A binder at this site has to cover greasy side chains while also satisfying the polar groups scattered among them. The target, a DUF2797 domain-containing protein from Bacteroidota, presents strands with exposed backbone, nearby helical and loop residues, and a mixture of hydrophobic, charged and histidine side chains. Burying a polar group costs it its water, so shape and chemistry both have to match.

The target sequence is MEFTGQIRKMITQIGMPIQYYLNLSNDLIHMNHLIGKKLKIHHIGYQCVECGTDTPIFRMGFCKKCFFESPYASETILKPELSKAHLGIEERNLEVEKEIQLQPHIVYLAYTGDVKVGVTRATQVPTRWIDQGATFALPIARTENRYEAGMIEVELKKHLADKTNWRKMLQDERESEIDLLDFRNQIRHLFPEESRKFFMDEEEIHRLDYPYTASEKITAFTLEKQPNFEGKLSGIKGQYLSFEGGSVMNVRSHEGFVITLSIAL

The starting binder, a 79-residue minibinder, is GEIKLGMPKEMYKEVKEVIKRADDYTEDELREKLKKVVEKYGKEFKSMKVEEGFVVLRWYDNGNKITNVFDIEDVKREN

Modelled complex:
């Protein structure tokens, strides 16, 4: 059987294990029961997530033109400390920027092969942790806007990782005794004095359970370089599909790719 | 409240119990039985077909179209 559609970031539902839906825009395919089945993926074109044009994807599902115009692709998406909507200063579209930035944000610790610090909107917890392939996560501050969270993150990332290494995330097989609560307690003195009012005292460490078994050898592929891929699905972690033999594909980096998916025994 | 997507655990169990007995039904009978399970859980049924040893079930969850693909032989082998 075949399914055709534009790839978007996979939809996830917390559970034991986490449930995954491949998002083909007009169809959500539940993926967990397809582990062990052969998938055929054929790259057949593009569809920009903004304008819908069949032109190569530049970044984040946008064609080049839309990427440089969209407020959803601005620098503040990657660097929260550059947020200015709390000052009424427009970068690309102030109304959209206010909607994104002027809401509660969570500063968190996450273990993804290393302990890292991150910032996300409170409404994106736990989805943000799942997307990064975090095994453990702990919220450490709740701020009123994106700028406040960014200022905390900037200070903490001088001492911590702020990016996930995808290879470490996929190869980590340790049930190591990482104690994020102890880690939080060690770093609280690094908070800017004015930010200490945002401390969260939550002591429960969140554990995330993926339908995935770590592999010693992994090789990333892209549908740009390998437009006709075939493999047996072996697992899912973060936004990665894993196949027998060690091939992995980042679904998030394929937003805007139009594919045909075939499923076989 | 957090919106939960997908098939509830109990609904999933009932769907699989129906599929275990797929040999006892025509495709139309199987479709009606699965439709009743989907609707029992307050969800909107879209379609069901049997293709190449799979049951392909399509339904809506709060406006989201969801496709579940079940390998009939895998379901039959489950205890």
């Amino acid at each position: 059987m075949e399914f055709t559609g534009q790839i978007r970031k996979m939809i996830t539902q917390i559970g034991m294990p986490i449930q995954y839906y491949l998002n083909l825009s007009n169809d959500l395919i539940h993926m967990n029961h397809l582990i062990g089945k052969k998938l055929k993926i054929h790259h057949i074109g593009y569809q920009c997530v903004e304008c819908g044009t069949d032109t190569p994807i530049f970044r984040m599902g946008f064609c080049k033109k839309c990427f440089f115009e969209s407020p959803y692709a601005s620098e503040t998406i990657l660097k929260p400390e550059l947020s200015k909507a709390h000052l009424g200063i427009e970068e690309r579209n102030l109304e959209v920027e206010k909607e994104i930035q002027l809401q509660p944000h969570i500063v968190y610790l996450a273990y993804t092969g290393d302990v890292k610090v991150g910032v996300t909107r409170a409404t994106q917890v736990p989805t943000r942790w799942i997307d990064q392939g975090a095994t453990f996560a702990l919220p450490i501050a709740r701020t009123e806007n994106r700028y406040e969270a960014g200022m905390i993150e900037v200070e903490l990332k001088k001492h911590l990782a702020d990016k996930t290494n995808w290879r470490k995330m996929l190869q980590d097989e340790r049930e190591s005794e990482i104690d994020l609560l102890d880690f939080r307690n060690q770093i609280r003195h690094l908070f800017p004095e004015e930010s200490r009012k945002f401390f969260m005292d939550e002591e429960e460490i969140h554990r995330l359970d993926y339908p995935y078994t770590a592999s010693e050898k992994i090789t990333a592929f892209t549908l740009e370089k390998q437009p006709n891929f075939e493999g047996k699905l072996s697992g899912i972690k973060g936004q990665y599909l894993s196949f027998e033999g060690g091939s992995v594909m980042n679904v998030r980096s394929h937003e805007g790719f139009v594919i045909t998916l075939s499923i076989a025994l | 409240g957090e919106i939960k997507l997908g098939m509830p655990k109990e609904m999933y169990k009932e769907v699989k119990e129906v599929i275990k007995r797929a040999d006892d039904y025509t495709e139309d009978e199987l479709r009606e039985k699965l439709k009743k399970v989907v609707e029992k859980y307050g969800k909107e049924f879209k379609s069901m077909k049997v293709e190449e040893g799979f049951v392909v079930l399509r339904w809506y969850d709060n406006g989201n179209k969801i496709t579940n693909v079940f390998d009939i032989e895998d379901v039959k082998r489950e205890n």

All structures here are computed, and every verdict on binding is a prediction drawn from a modelled interface, with nothing measured.

At the start, the binder's third strand makes backbone hydrogen bonds with target L28 and H30. A loop near its N-terminus lies against target I11, Q13 and Y21, and its D71 and D74 form salt bridges with target K37. Each step edits the best design so far, called the parent sequence.

The first step is G to A at position 6, in the N-terminal loop, where the glycine only grazes target Y21. The binder ends up binding far worse in the prediction. A6 makes a backbone hydrogen bond to target Q13, so the contacts do not explain the drop, and the edit is discarded.

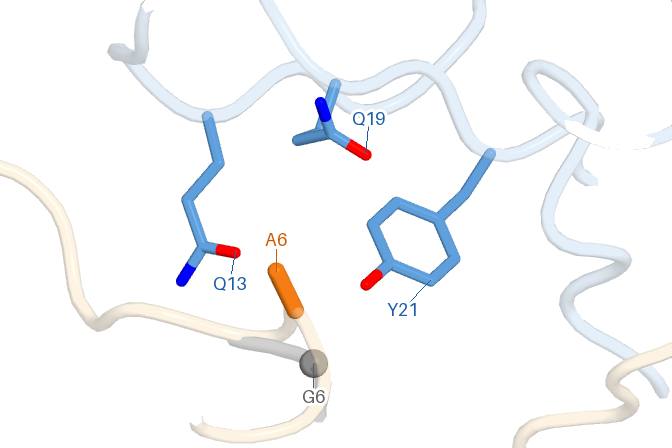
G to A at binder position 6, with the old side chain gray, the new one orange, and target Q13, Q19 and Y21 blue. Dashes in these pictures mark polar contacts in a single prediction; the text follows the consensus of the predictions, so the two can differ.

Next come E to I at position 52 and D to Q at position 74. Loop residue E52 brushes target M1 and L265, while helical D74 pairs with target K37. These edits are predicted to impair binding severely, and neither is kept. I52 finds no lasting partner, Q74 rests against target H33, and contacts shift elsewhere along the binder. Losing the salt bridge is a plausible cause, but the edit at 52 could also be responsible.

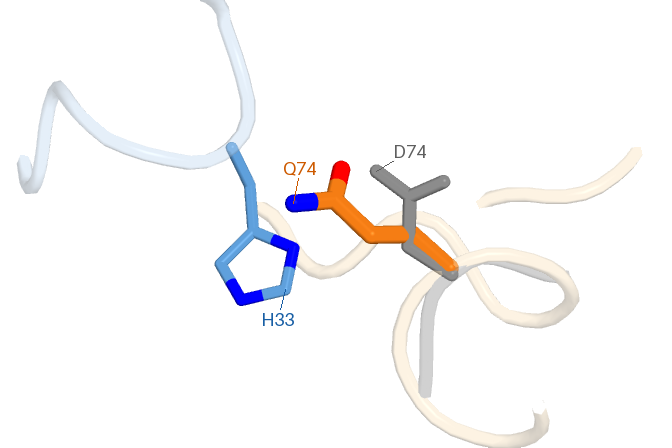
D to Q at position 74 near target H33, with the old binder laid onto the new pose.

The following step makes Y to N at position 12 and E to I at position 51. Y12, in the first helix, lies against target H33 and hydrogen-bonds to it, and E51, in the first strand, touches target M1. The variant's computed binding is on par with that of the parent sequence, which stays. Both new residues make only glancing contact. Binder F70 now meets target H33, perhaps making up for the lost tyrosine ring.

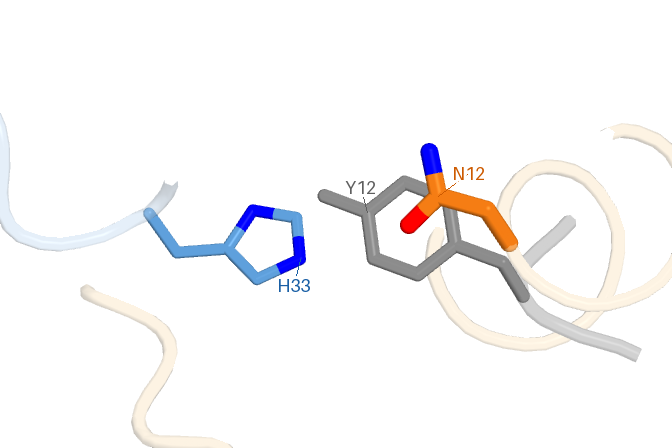
Y to N at position 12, beside target H33.

Position 6 is edited again, this time G to D, replacing the glycine that skims target Y21. The predicted effect on binding is favorable, and D6 enters the parent sequence. The aspartate has no steady target partner. Elsewhere, binder I3 reaches target I11, and F70 takes over from Y12 at target H33. The benefit may be indirect, through how the loop sits, though the contacts leave open why aspartate and alanine fare so differently.

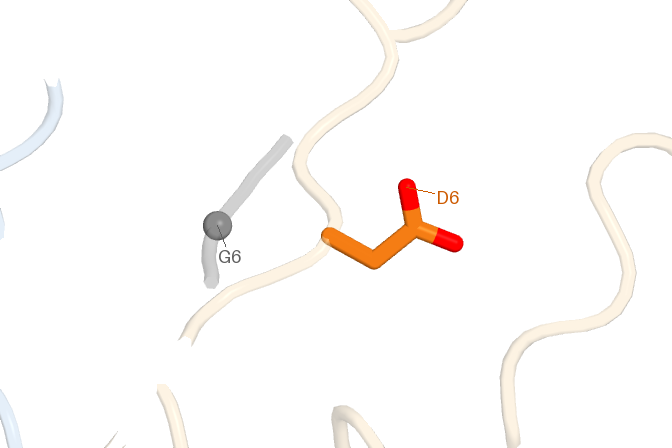
G to D at position 6, with the old binder laid onto the new pose and no target residue close enough to draw.

Two edits fall in the third strand: T to N at position 67 and N to D at position 68. T67 touches target F3, hydrogen-bonds to target D27 and pairs its backbone with L28 and H30, while N68 hydrogen-bonds to target H30. The modelled interaction is reinforced, and both edits are carried forward. N67 keeps those contacts, reaches target I29 and adds a hydrogen bond to the L28 backbone. D68 retains the bond to H30 and nestles against it, and binder K65 gains a salt bridge with target D27. A carboxylate is a good acceptor for histidine, but this step cannot divide the credit.

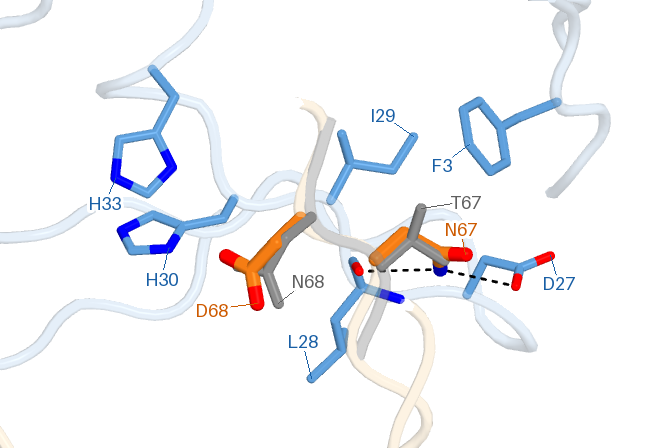
T to N at position 67 and N to D at position 68, with target F3, D27, L28, I29, H30 and H33.

Then come N to T at position 67 and F to L at position 70. N67 makes the contacts just described, and F70, on the same strand, leans on target H33. Incorporating these edits is expected to leave affinity about the same, so the parent sequence stands. T67 keeps the strand pairing but lacks the extra bond to target L28, the K65 salt bridge disappears, and L70 still covers H33. Neither the asparagine nor the aromatic ring seems essential.

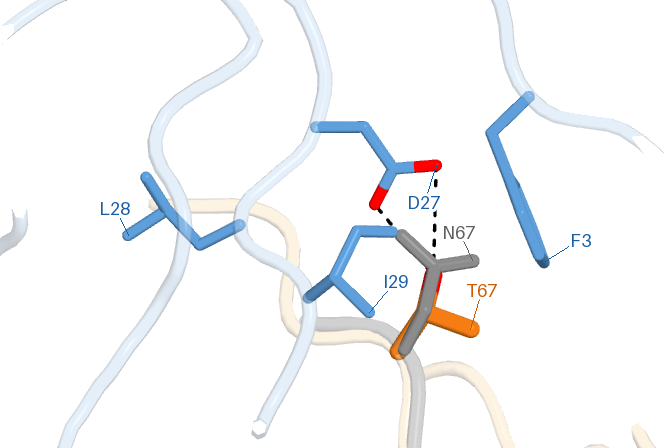
N to T at position 67, with target F3, D27, L28 and I29.

The next step combines L to W at position 5 with D to H at position 71. Loop residue L5 sits among target I11, Y21 and L28, while D71, on the third strand, touches target L265 and forms a salt bridge with K37. Here the binder is predicted to bind worse, and the edits are dropped. W5 retains only Y21, and H71 keeps its neighbors but loses the salt bridge. A poorly fitting indole, the missing negative charge, or both could be to blame.

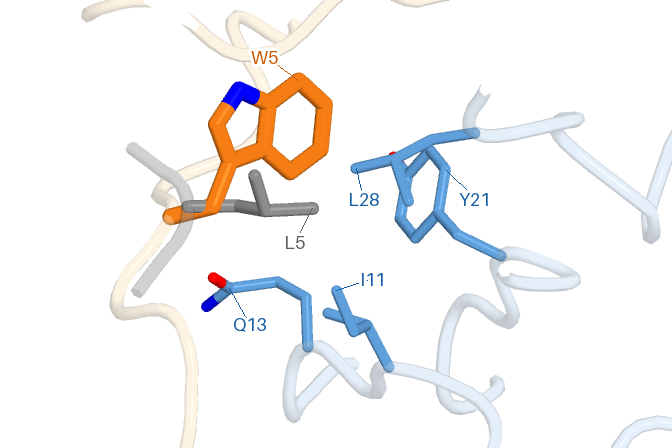
L to W at position 5, with target I11, Q13, Y21 and L28.

Now the edits are M to I at position 7 and F to I at position 70. In the parent sequence, loop residue M7 lies against target Q13 and Y21, with a backbone hydrogen bond to Q13, and F70 contacts target H33. The pair is predicted to improve binding, and both isoleucines are kept. I7 preserves the backbone bond and the Y21 contact, and I70 stays on H33. Binder D68 now hydrogen-bonds to H33 as well as H30, and V69 shifts from target M1 to I263. These branched side chains may let their neighbors settle better, though neither edit is isolated.

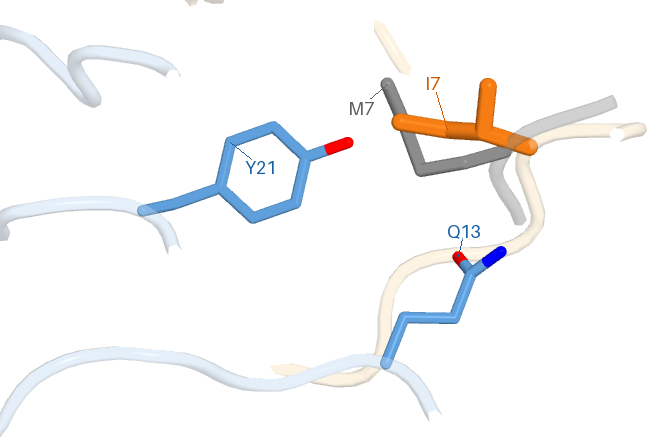
M to I at position 7, beside target Q13 and Y21.

The step after that makes I to M at position 70, which rests on target H33, and D to E at position 74, which pairs with target K37. Predicted binding is level with the parent sequence, so neither is adopted. M70 still covers H33, and E74 still forms the salt bridge. Both positions appear to tolerate a new shape when the chemical character is preserved.

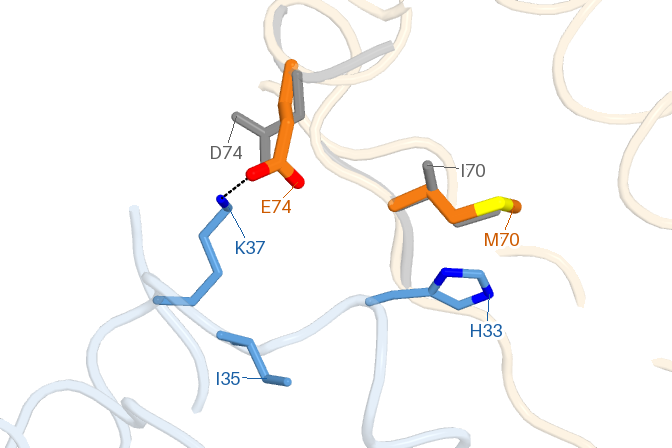
I to M at position 70 and D to E at position 74, with target H33, I35 and K37.

Another step brings L to Q at position 5 and D to N at position 71. L5 contacts target I11, Y21 and L28, and D71 contacts target L265 and pairs with K37. The computed effect on binding is detrimental, and the parent sequence is retained. Q5 only skims I11, Q13 and L28, while N71 touches K37 without a salt bridge. An amide is a poor match for a hydrophobic patch and cannot replace a charge. As with tryptophan and histidine here, the two possible costs cannot be separated.

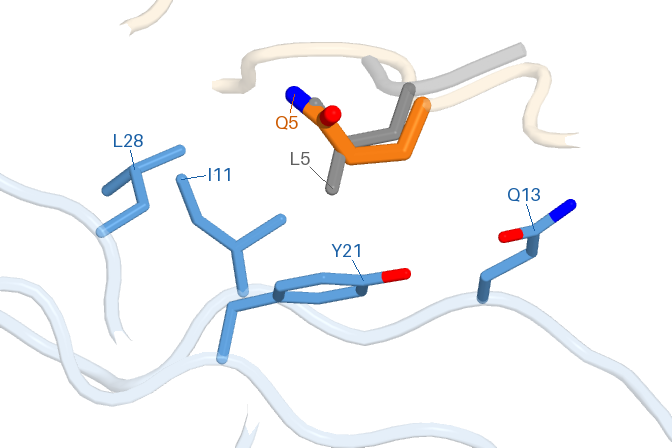
L to Q at position 5, with target I11, Q13, Y21 and L28.

Next are E to D at position 52 and K to A at position 65. E52 grazes target L265, while K65, in the third strand, forms a salt bridge with target D27 and pairs its backbone with L28. The modelled interaction is essentially undisturbed, and the edits are left behind. D52 remains peripheral, and A65 keeps the backbone pairing. Binder R58 picks up a salt bridge with D27, which may mask the loss of the lysine.

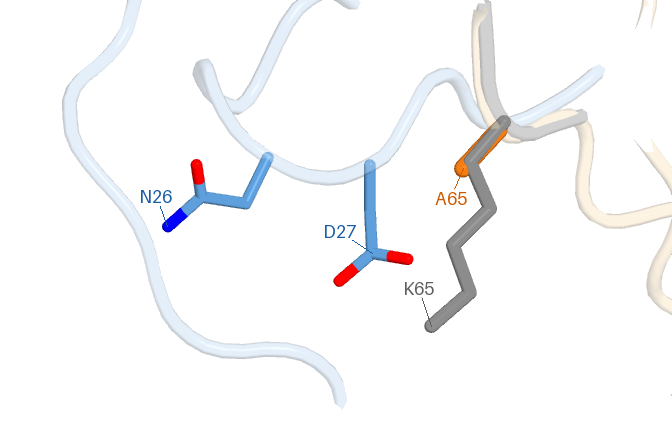
K to A at position 65, near target N26 and D27.

The edit I to V at position 7 shortens a residue that touches target Y21 and bonds through its backbone to Q13. It is not expected to alter affinity appreciably, and I7 stays. V7 loses the Y21 contact but holds the backbone bond, suggesting that this bit of side-chain contact contributes little.

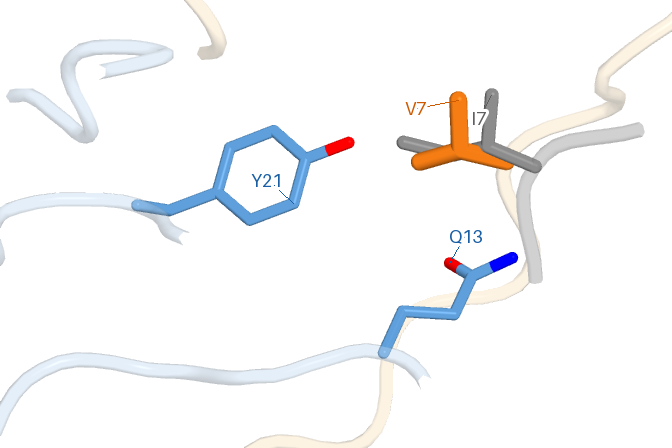
I to V at position 7, beside target Q13 and Y21.

Then come K to H at position 16 and V to M at position 69. K16, in the first helix, is marginally in contact with target H33, while V69, on the third strand, sits against target F3, L34 and I263. In the model, the binder ends up binding about as well as before, and the parent sequence is unchanged. H16 hydrogen-bonds to target H33, and M69 trades I263 for M1. Binder F54, D68 and D71 each lose some contact, so gains and losses may cancel.

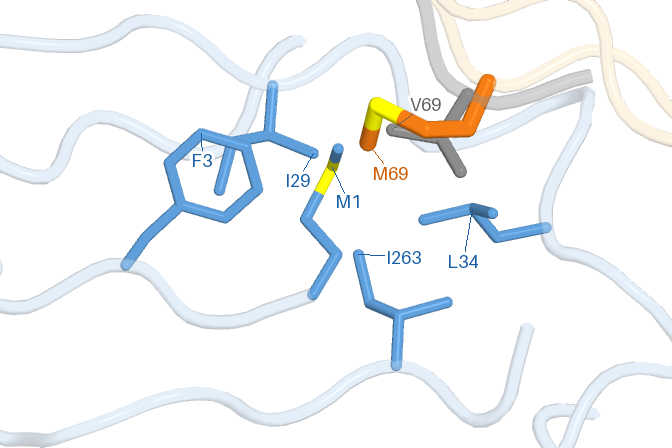
V to M at position 69, with target M1, F3, I29, L34 and I263.

The edit L to M at position 5 replaces the leucine lying among target I11, Y21 and L28. It makes little difference to predicted binding, and L5 is retained. M5 keeps all of those partners and also reaches Q13. A flexible hydrophobic chain of similar size evidently can cover the same patch.

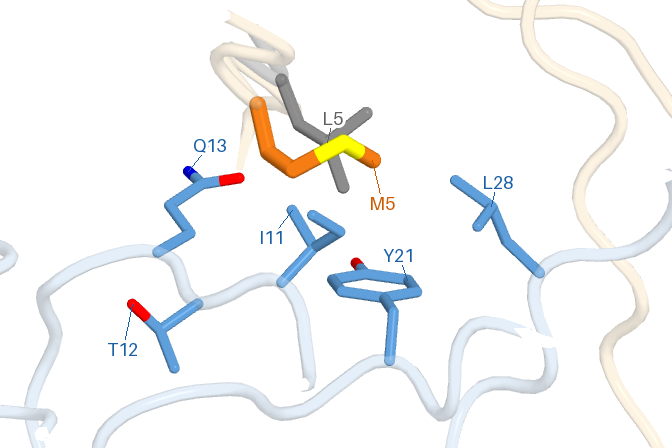
L to M at position 5, with target I11, T12, Q13, Y21 and L28.

With N to I at position 67, the residue replaced touches target F3, hydrogen-bonds to D27 and the L28 backbone, and takes part in the strand pairing. The variant is expected to bind about as tightly as the parent sequence, which keeps N67. I67 loses the side-chain hydrogen bonds but lies against F3 and D27 and still pairs with L28 and H30. Since asparagine, threonine and isoleucine all serve, the backbone probably matters most here. That hints, without proving it, that D68 drove the earlier predicted gain.

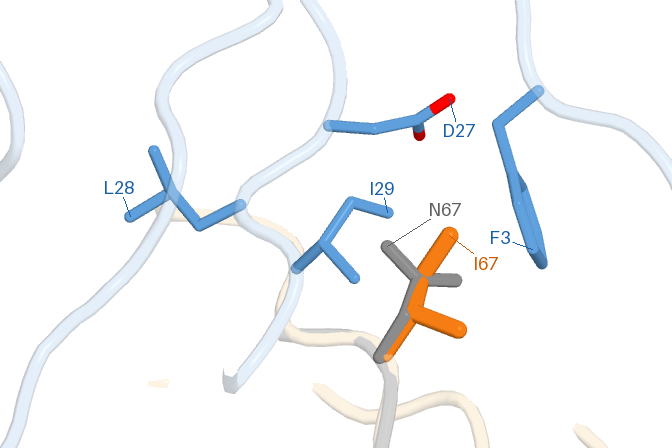
N to I at position 67, with target F3, D27, L28 and I29.

A further step makes I to W at position 7 and D to T at position 68. I7 contacts target Y21 and bonds to Q13, and D68 hydrogen-bonds to target H30 and H33. The predicted effect on binding is unfavorable, and neither edit is kept. W7 holds its backbone bond but contacts H30 in place of Y21, while T68 makes only faint contact with the histidines. Losing the carboxylate's hydrogen bonds is a likely cost, though the bulky tryptophan may contribute.

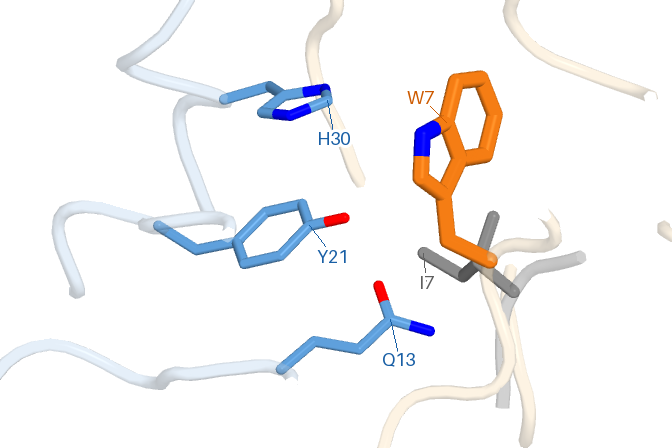
I to W at position 7, with target Q13, Y21 and H30.

The best design overall carries G to D at position 6, M to I at position 7, T to N at position 67, N to D at position 68 and F to I at position 70. It is predicted to bind far better than the starting binder, with a confidently modelled interface.

Its sequence is GEIKLDIPKEMYKEVKEVIKRADDYTEDELREKLKKVVEKYGKEFKSMKVEEGFVVLRWYDNGNKINDVIDIEDVKREN

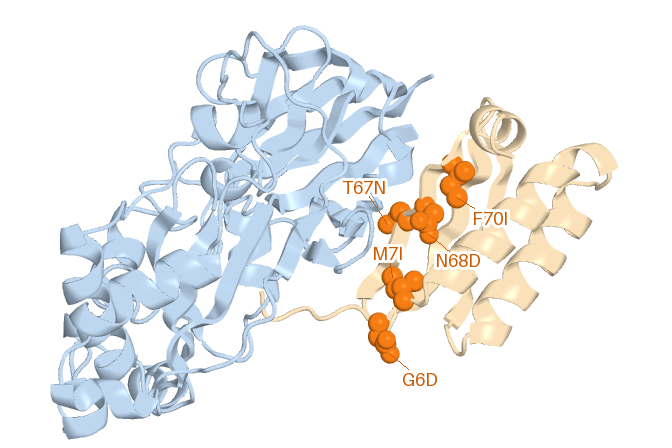
The whole final complex, with the target pale blue, the binder pale orange, and side chains that differ from the start as orange spheres.

For this target, the predictions favor a binder strand whose backbone, at positions 65 and 67, pairs with target L28 and H30, with considerable freedom in those side chains. They favor aspartate at binder position 68 facing target H30 and H33, and medium-sized hydrophobic residues at 69, against target F3 and L34, and at 70, against H33. Binder F54 and V56 extend the cover to target A264, L265 and M1. Acids at 71 and 74 suit target K37, with either aspartate or glutamate serving at 74.

In the binder's N-terminal loop, the predictions favor leucine or methionine at 5 for target I11, Y21 and L28, aspartate at 6, and isoleucine or valine at 7, whose backbone bonds to target Q13. Alanine at 6 is the clearest thing to avoid. The other cautions come only from paired edits: removing the acid at 68, 71 or 74, placing tryptophan at 5 or 7, glutamine at 5, or isoleucine at 52.